Designing a minibinder against a TonB family protein

A tryptophan on a beta strand is the landmark of this site, which otherwise consists largely of charged and polar residues along that strand and a neighbouring helix. The target is a TonB family protein from Pistricoccus aurantiacus.

Target sequence: MQPHDEPLRDSLTRAARDRYIADWTRRVEDIGNRRYPAPAHLAGQLRIRVVIRPDGQLAQAEVIQSSGHPELDRAALNAVEAAAPYRPFDQGLAGLERLEFTRTWRFGKGNNFGVH

Starting binder, 77 residues: MHLVVRAPKPFPAEKILEIKEKYAEKYPRTRYEEFEDGASLYFELRSEEDLERVLEEFRELGIDFWYMVSEDDSESQ

In silico complex, binder last:
């Protein structure tokens, strides 16, 4: 074990993981925004746990903290499920048997909801 | 931190693009997209302060909009 190499390797693996999750997030948000838009009158926060296999297949998606609105929770799950399969792991993630992470989404609304 | 703001029709595209350009130097990955039923701005922000400022910009337009914020909590695994 090389102490100087461990922090660098951990940092590079974390960077690759963060890039994958950012790309994942962009894809899921694009699909959700296009096909499963959240109802404009609802606000809330939800958290989803996601497990992805090295080949990009979605192994699990679970709402672990509900927004309090089944419609928002379902819209988020629909977007995640519809966006699968994702891209396969790249070289930075070689050796991982799975990628597991959570994502927090906050939904809100703006002006003029009481007008009309 | 990712922010998506969606405005339904009718939306003031020129004013929304002005918001995009205001933040383009600090956040060059900001993206504008139009759909059949609305328009969206996508931001990759680095602070809650900027998040609130962008939302304030949209509130000042006086239009209906909704937004989604996704925060990176991937450290949980």
């Amino acid at each position: 074990m090389q102490p100087h190499d461990e922090p660098l390797r951990d940092s590079l693996t974390r960077a690759a993981r963060d890039r994958y999750i950012a790309d994942w997030t962009r894809r899921v948000e694009d699909i959700g925004n296009r096909r499963y838009p959240a109802p404009a009158h609802l606000a809330g926060q939800l958290r989803i746990r996601v497990v992805i296999r090295p080949d990009g297949q979605l192994a699990q998606a679970e709402v672990i903290q509900s927004s309090g609105h089944p419609e928002l929770d379902r819209a988020a799950l629909n977007a995640v499920e519809a966006a699968a399969p994702y891209r396969p792991f790249d070289q930075g993630l070689a050796g991982l048997e799975r990628l597991e992470f959570t994502r927090t989404w906050r939904f809100g609304k703006g002006n003029n909801f009481g007008v009309h | 931190m990712h922010l998506v703001v969606r405005a339904p029709k009718p939306f003031p595209a020129e004013k929304i693009l002005e918001i995009k350009e205001k933040y383009a130097e600090k956040y060059p990955r900001t993206r504008y997209e139009e759909f059949e039923d609305g328009a969206s701005l996508y931001f990759e922000l680095r602070s809650e302060e900027d998040l609130e400022r962008v939302l304030e910009e949209f509130r000042e337009l006086g239009i209906d909009f909704w937004y989604m914020v996704s925060e990176d909590d991937s450290e949980s695994q």

The binder's fourth strand pairs with the target strand from Thr104 to Gly110, which includes that tryptophan, Trp105. Its other strands face the target helix bearing Arg26, Glu29, Asp30, Asn33 and Arg34. All structures and outcomes here are computed, and none is confirmed by experiment. Each round modifies the current lead, and only substitutions that make a new lead are carried forward.

Q: Binder Ser76 lies in the tail, with no lasting target contact. What does S76N do?

A: Predicted binding is essentially unchanged. Asn76 finds no partner either.

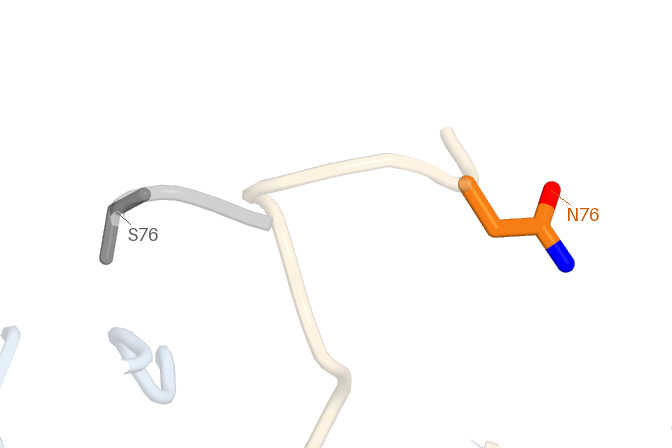
S76N, with the old side chain gray and the new one orange; target residues, blue in close-ups, are too distant to appear here. Each close-up shows one of several predicted models, with close polar atoms joined by dashes; the description keeps to bonds found in a majority of the models.

Q: Binder loop residue Asp73 forms a salt bridge with target Arg47 and hydrogen bonds with Thr102 and Thr104. How does D73L fare?

A: It is predicted to leave binding about the same. Leu73 rests against target Ile21 and Arg103, so nonpolar packing may offset the lost polar contacts.

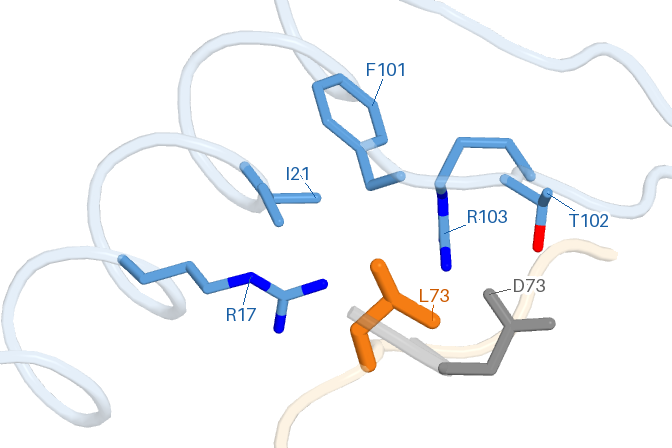
D73L, near target Ile21, Thr102 and Arg103.

Q: What happens with S76L, at the binder's unengaged tail serine?

A: This is predicted to improve binding, and it becomes the current lead. Leu76 lies against target Thr104. A hydrophobic side chain probably settles on that surface more readily than polar serine or asparagine.

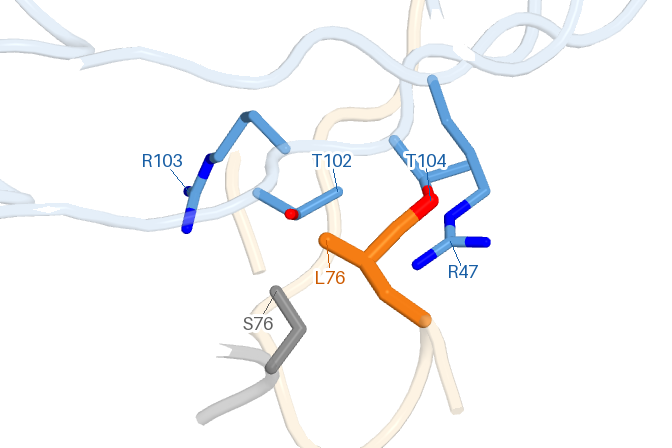
S76L, with target Arg47, Thr102, Arg103 and Thr104.

Q: Arg31, on the binder's second strand, pairs with target Asp30 near Arg34. Tyr67, on the fourth, contacts target Gly108 and Lys109. What of R31G+Y67E?

A: The pair is predicted to impair binding. Gly31 loses the salt bridge, while Glu67 keeps the backbone bond to Gly108 but leaves Lys109. Either loss could matter, as could glycine's tendency to loosen a strand.

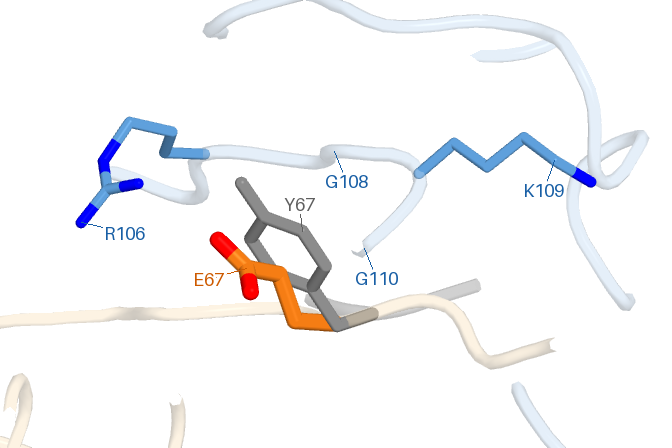
Y67E, beside target Gly108 and Lys109.

Q: Glu71, on the binder's fourth strand, has a backbone bond to target Thr104 and a salt bridge to Arg106. What does E71A do?

A: Modelled binding hardly moves. Ala71 keeps the backbone bond, and the salt bridge appears dispensable.

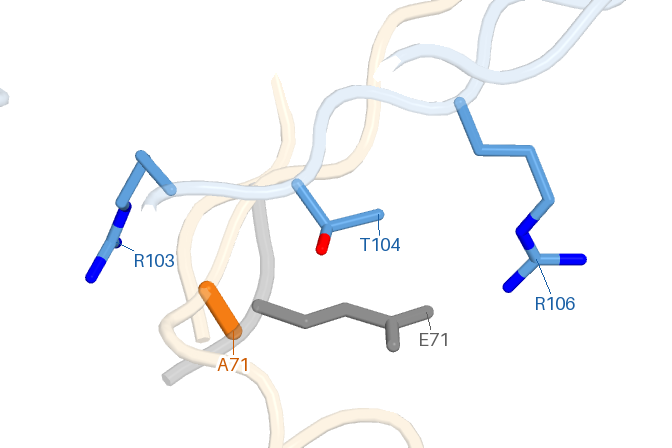
E71A, with target Arg103, Thr104 and Arg106.

Q: Arg6, on the binder's first strand, hydrogen bonds to the backbone and side chain of target Asn33. Arg59, in its second helix, grazes target Gly110. How does R6M+R59Q fare?

A: It is predicted to impair binding. The modelled placement is too uncertain to read new contacts from. Methionine cannot reproduce arginine's hydrogen bonds, a plausible cause, though R59Q may contribute.

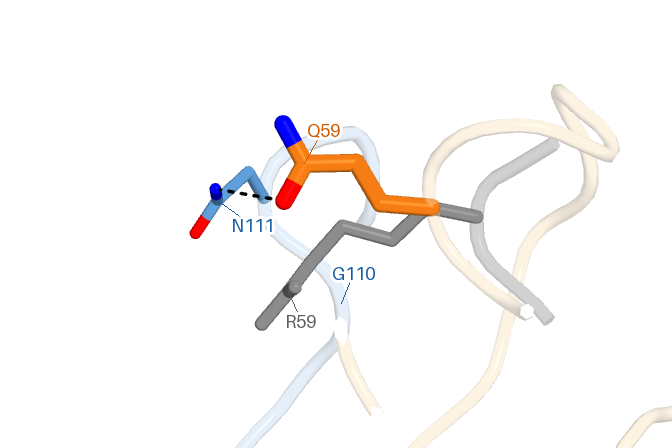
R59Q, near target Gly110 and Asn111.

Q: Binder loop residue Asp72 only brushes target Arg103. What follows from D72G?

A: No real change in binding is predicted. Gly72 lightly meets target Thr102 and Arg103, suggesting that the aspartate contributes little in this lead.

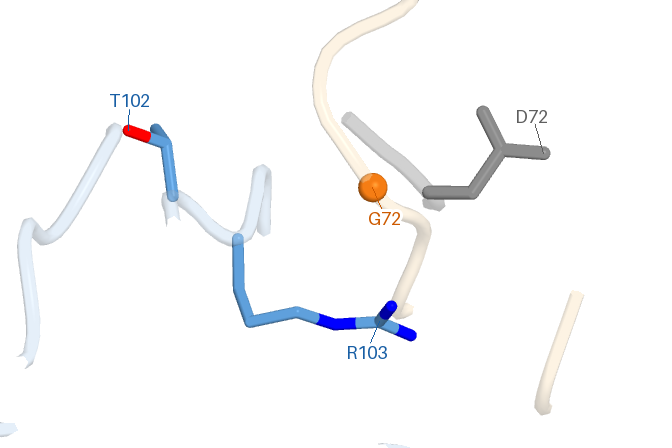
D72G, beside target Thr102 and Arg103.

Q: Binder Arg6 bonds to target Asn33, and fourth-strand Phe65 lies against target Gly110, pairing with its backbone. What about R6A+F65Y?

A: Together they are predicted to impair binding severely. No reliable arrangement of the complex emerges, so contacts cannot explain it. Alanine lacks arginine's reach and hydrogen bond donors, but the added tyrosine hydroxyl may also be costly.

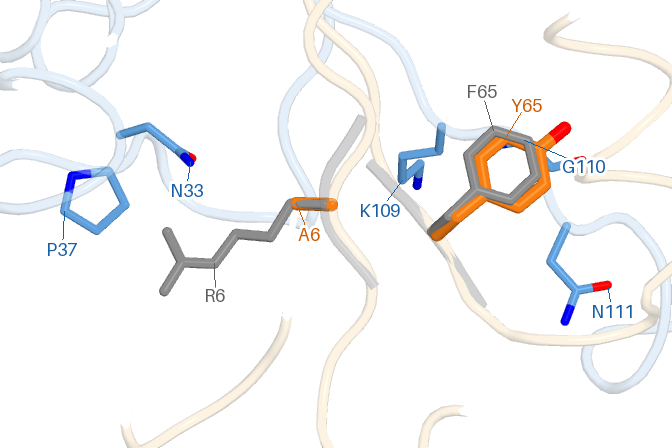
R6A+F65Y, overlaid on the current lead's pose, with target Asn33, Pro37, Lys109 and Gly110.

Q: Val69, on the binder's fourth strand, meets target Arg106 through both backbone bonding and packing. What does V69A do?

A: Predicted binding holds about level. Ala69 loses the packing but keeps the backbone bond, which seems the more important part.

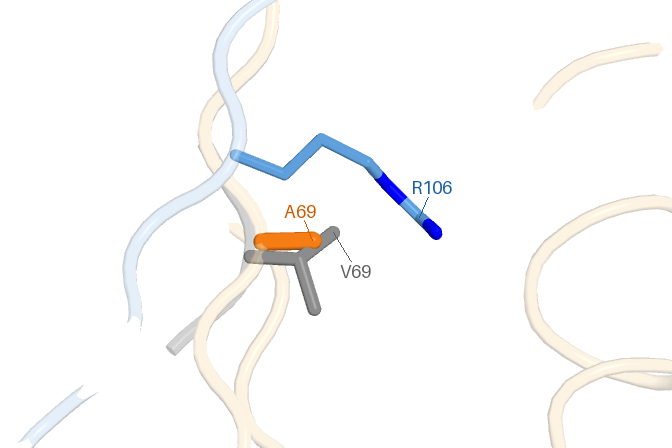
V69A, beside target Arg106.

Q: Binder loop residue Arg29 sits against the similarly charged target Arg26. Fourth-strand Ser70 hydrogen bonds to target Arg103 and touches Trp105. How does R29H+S70I fare?

A: It is predicted to improve binding greatly, and both substitutions join S76L in the current lead. His29 hydrogen bonds to Arg26, while Ile70 nestles among target Thr25, Glu29, Arg103 and Trp105. The backbone of binder Val4 also gains a bond to Glu29. Relief of charge repulsion and fuller packing between the target's helix and strand are both likely reasons, but their shares cannot be separated.

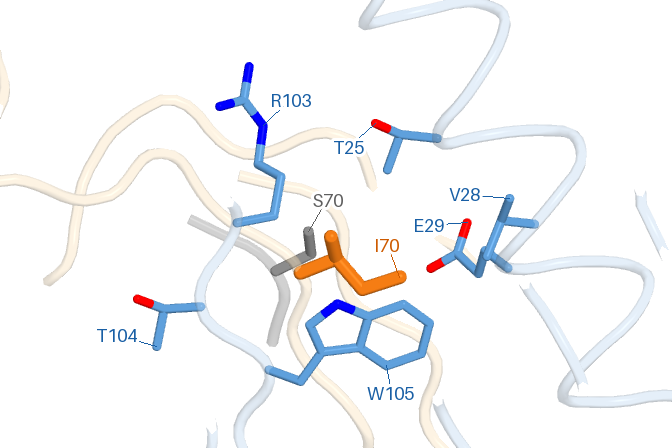
S70I, among target Thr25, Glu29, Arg103 and Trp105.

Q: Binder Arg6 still bonds to target Asn33, and binder Glu71 contacts target Thr104 and Arg106. What comes of R6Q+E71D?

A: This combination is predicted to impair binding sharply. Gln6 scarcely reaches Asn33, Asp71 retains only its backbone bond, and binder Val4 loses its bond to target Glu29. Since the Glu71 salt bridge seemed dispensable earlier, suspicion falls mainly on R6Q, without proof.

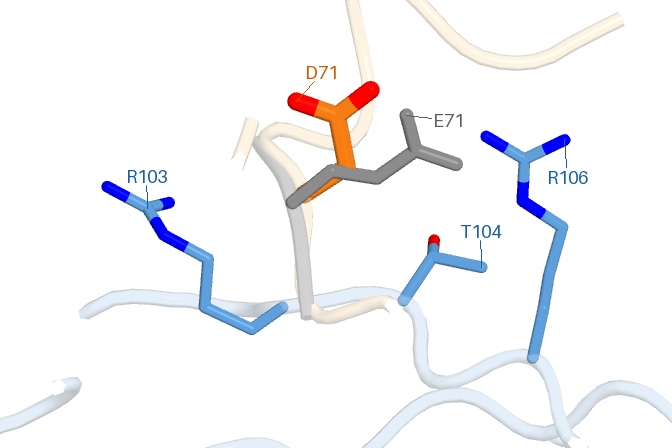
E71D, with target Arg103, Thr104 and Arg106.

Q: Tyr42, on the binder's third strand, covers target Glu29 and Asn33 and hydrogen bonds to the latter. Leu51, in its second helix, skims target Arg106. What does Y42V+L51K do?

A: It is predicted to impair binding greatly. Val42 touches Glu29 but no longer Asn33, and Lys51 brings positive charge near Arg106. Lost contact, added repulsion or both may be responsible.

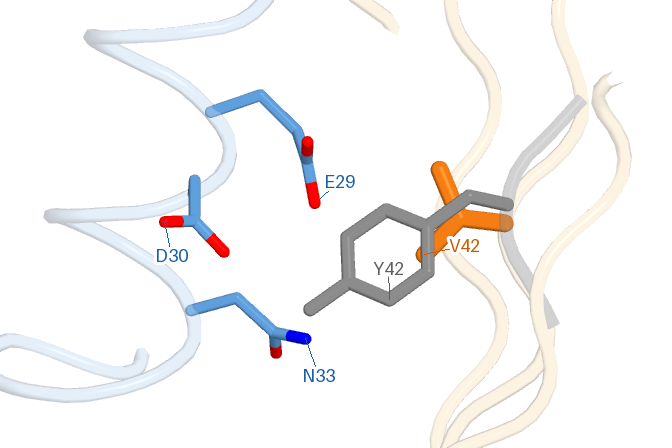
Y42V, facing target Glu29, Asp30 and Asn33.

Q: What happens when R6D alone replaces the binder arginine that bonds to target Asn33?

A: The substitution is predicted to impair binding. Asp6 makes only glancing contact with Asn33, and the bond from binder Val4 to target Glu29 disappears. Aspartate is short and cannot donate a hydrogen bond to a backbone carbonyl, which probably explains the cost.

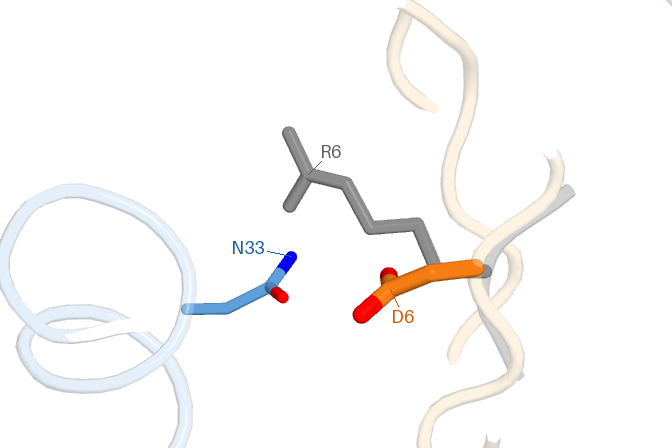
R6D, beside target Asn33.

Q: On the binder's third strand, Tyr42 engages target Glu29 and Asn33, and Glu44 forms a salt bridge with target Arg26. How about Y42N+E44R?

A: These are predicted to impair binding by a wide margin. Asn42 only grazes the tyrosine's partners, and Arg44 faces Arg26 with the same charge. Both plausibly loosen the hold on the target helix.

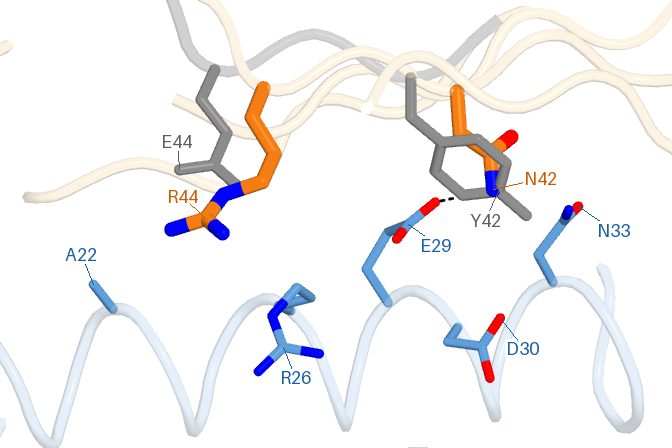
Y42N+E44R, opposite target Arg26, Glu29 and Asn33.

Q: In the current lead, binder Glu71 rests on target Thr104, bonds to its backbone and pairs with Arg106. What does E71A do in this setting?

A: Here it is predicted to improve binding, and it is carried forward. Ala71 keeps the backbone bond, while binder Leu76 gains packing against Thr104 and Arg106. The smaller residue may make room for the tail. The same substitution was neutral before R29H+S70I, so its value apparently depends on the surrounding design.

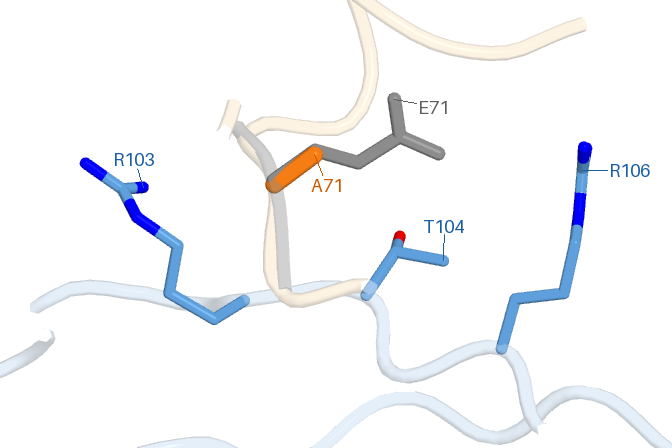
E71A, near target Arg103, Thr104 and Arg106.

Q: Binder Val69 now meets target Arg106 only through the backbone. What is the effect of V69I?

A: Binding is predicted to stay much the same. Ile69 adds packing against Arg106, but as with alanine, side-chain size seems to matter little here.

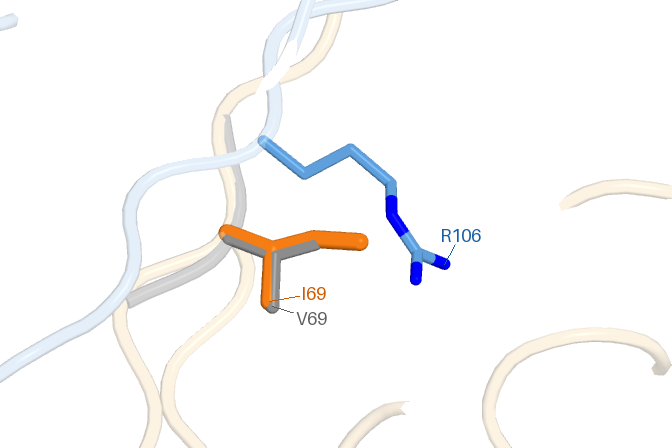
V69I, beside target Arg106.

Q: Binder Arg6 and His29 hydrogen bond to target Asn33 and Arg26, respectively. How does R6K+H29Y fare?

A: The pair is predicted to impair binding. Lys6 bonds to the side chain of Asn33 but misses its backbone, Tyr29 hardly meets Arg26, and binder Tyr42 loses its bond to Asn33. Positive charge alone may not replace arginine, though H29Y could also account for the decline.

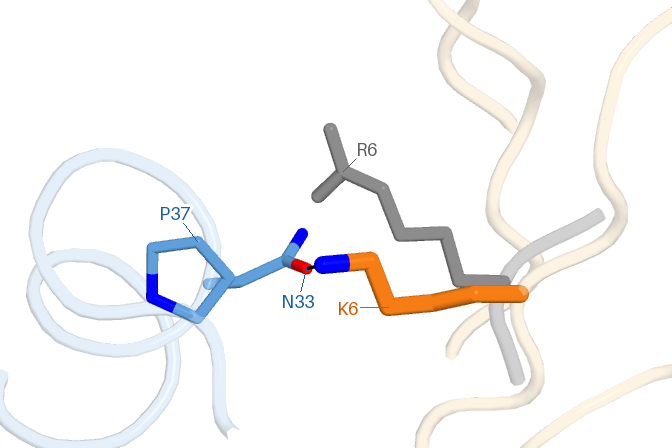
R6K, with target Asn33 and Pro37.

The best design overall carries R29H+S70I+E71A+S76L. It is predicted to improve binding greatly over the start, with a confidently modelled interface.

Final sequence: MHLVVRAPKPFPAEKILEIKEKYAEKYPHTRYEEFEDGASLYFELRSEEDLERVLEEFRELGIDFWYMVIADDSELQ

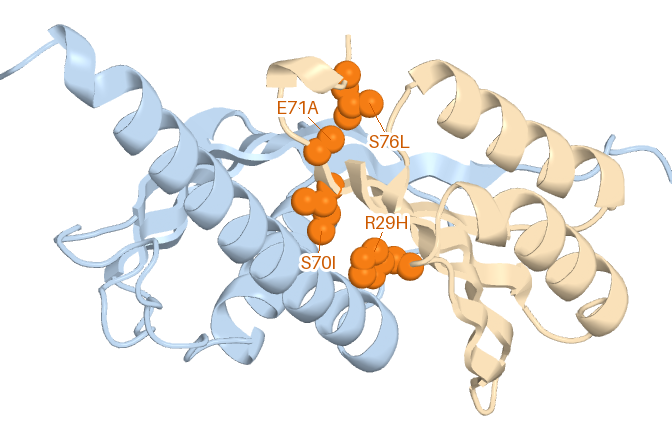
The final complex, with the target pale blue, the binder pale orange and the side chains of R29H+S70I+E71A+S76L as orange spheres.

The predictions favor a binder that pairs its backbone at positions 65, 67, 69 and 71 with target Gly110, Gly108, Arg106 and Thr104. Position 69 tolerates several nonpolar sizes, and alanine suits 71 in the final setting. Hydrophobic side chains complete this edge: Met68 and Ile70 against target Trp105, and Leu76 over Thr104 and Arg106.

Along the target helix, the predictions favor binder Arg6 and Tyr42 for hydrogen bonding to Asn33, Arg31 opposite Asp30, and Glu44 and His29 around Arg26. Of these, only Arg6 is tested alone, so the others are less certain. The things to avoid appear to be shortening the side chains that reach target Asn33 and placing positive charge beside target Arg26 or Arg106.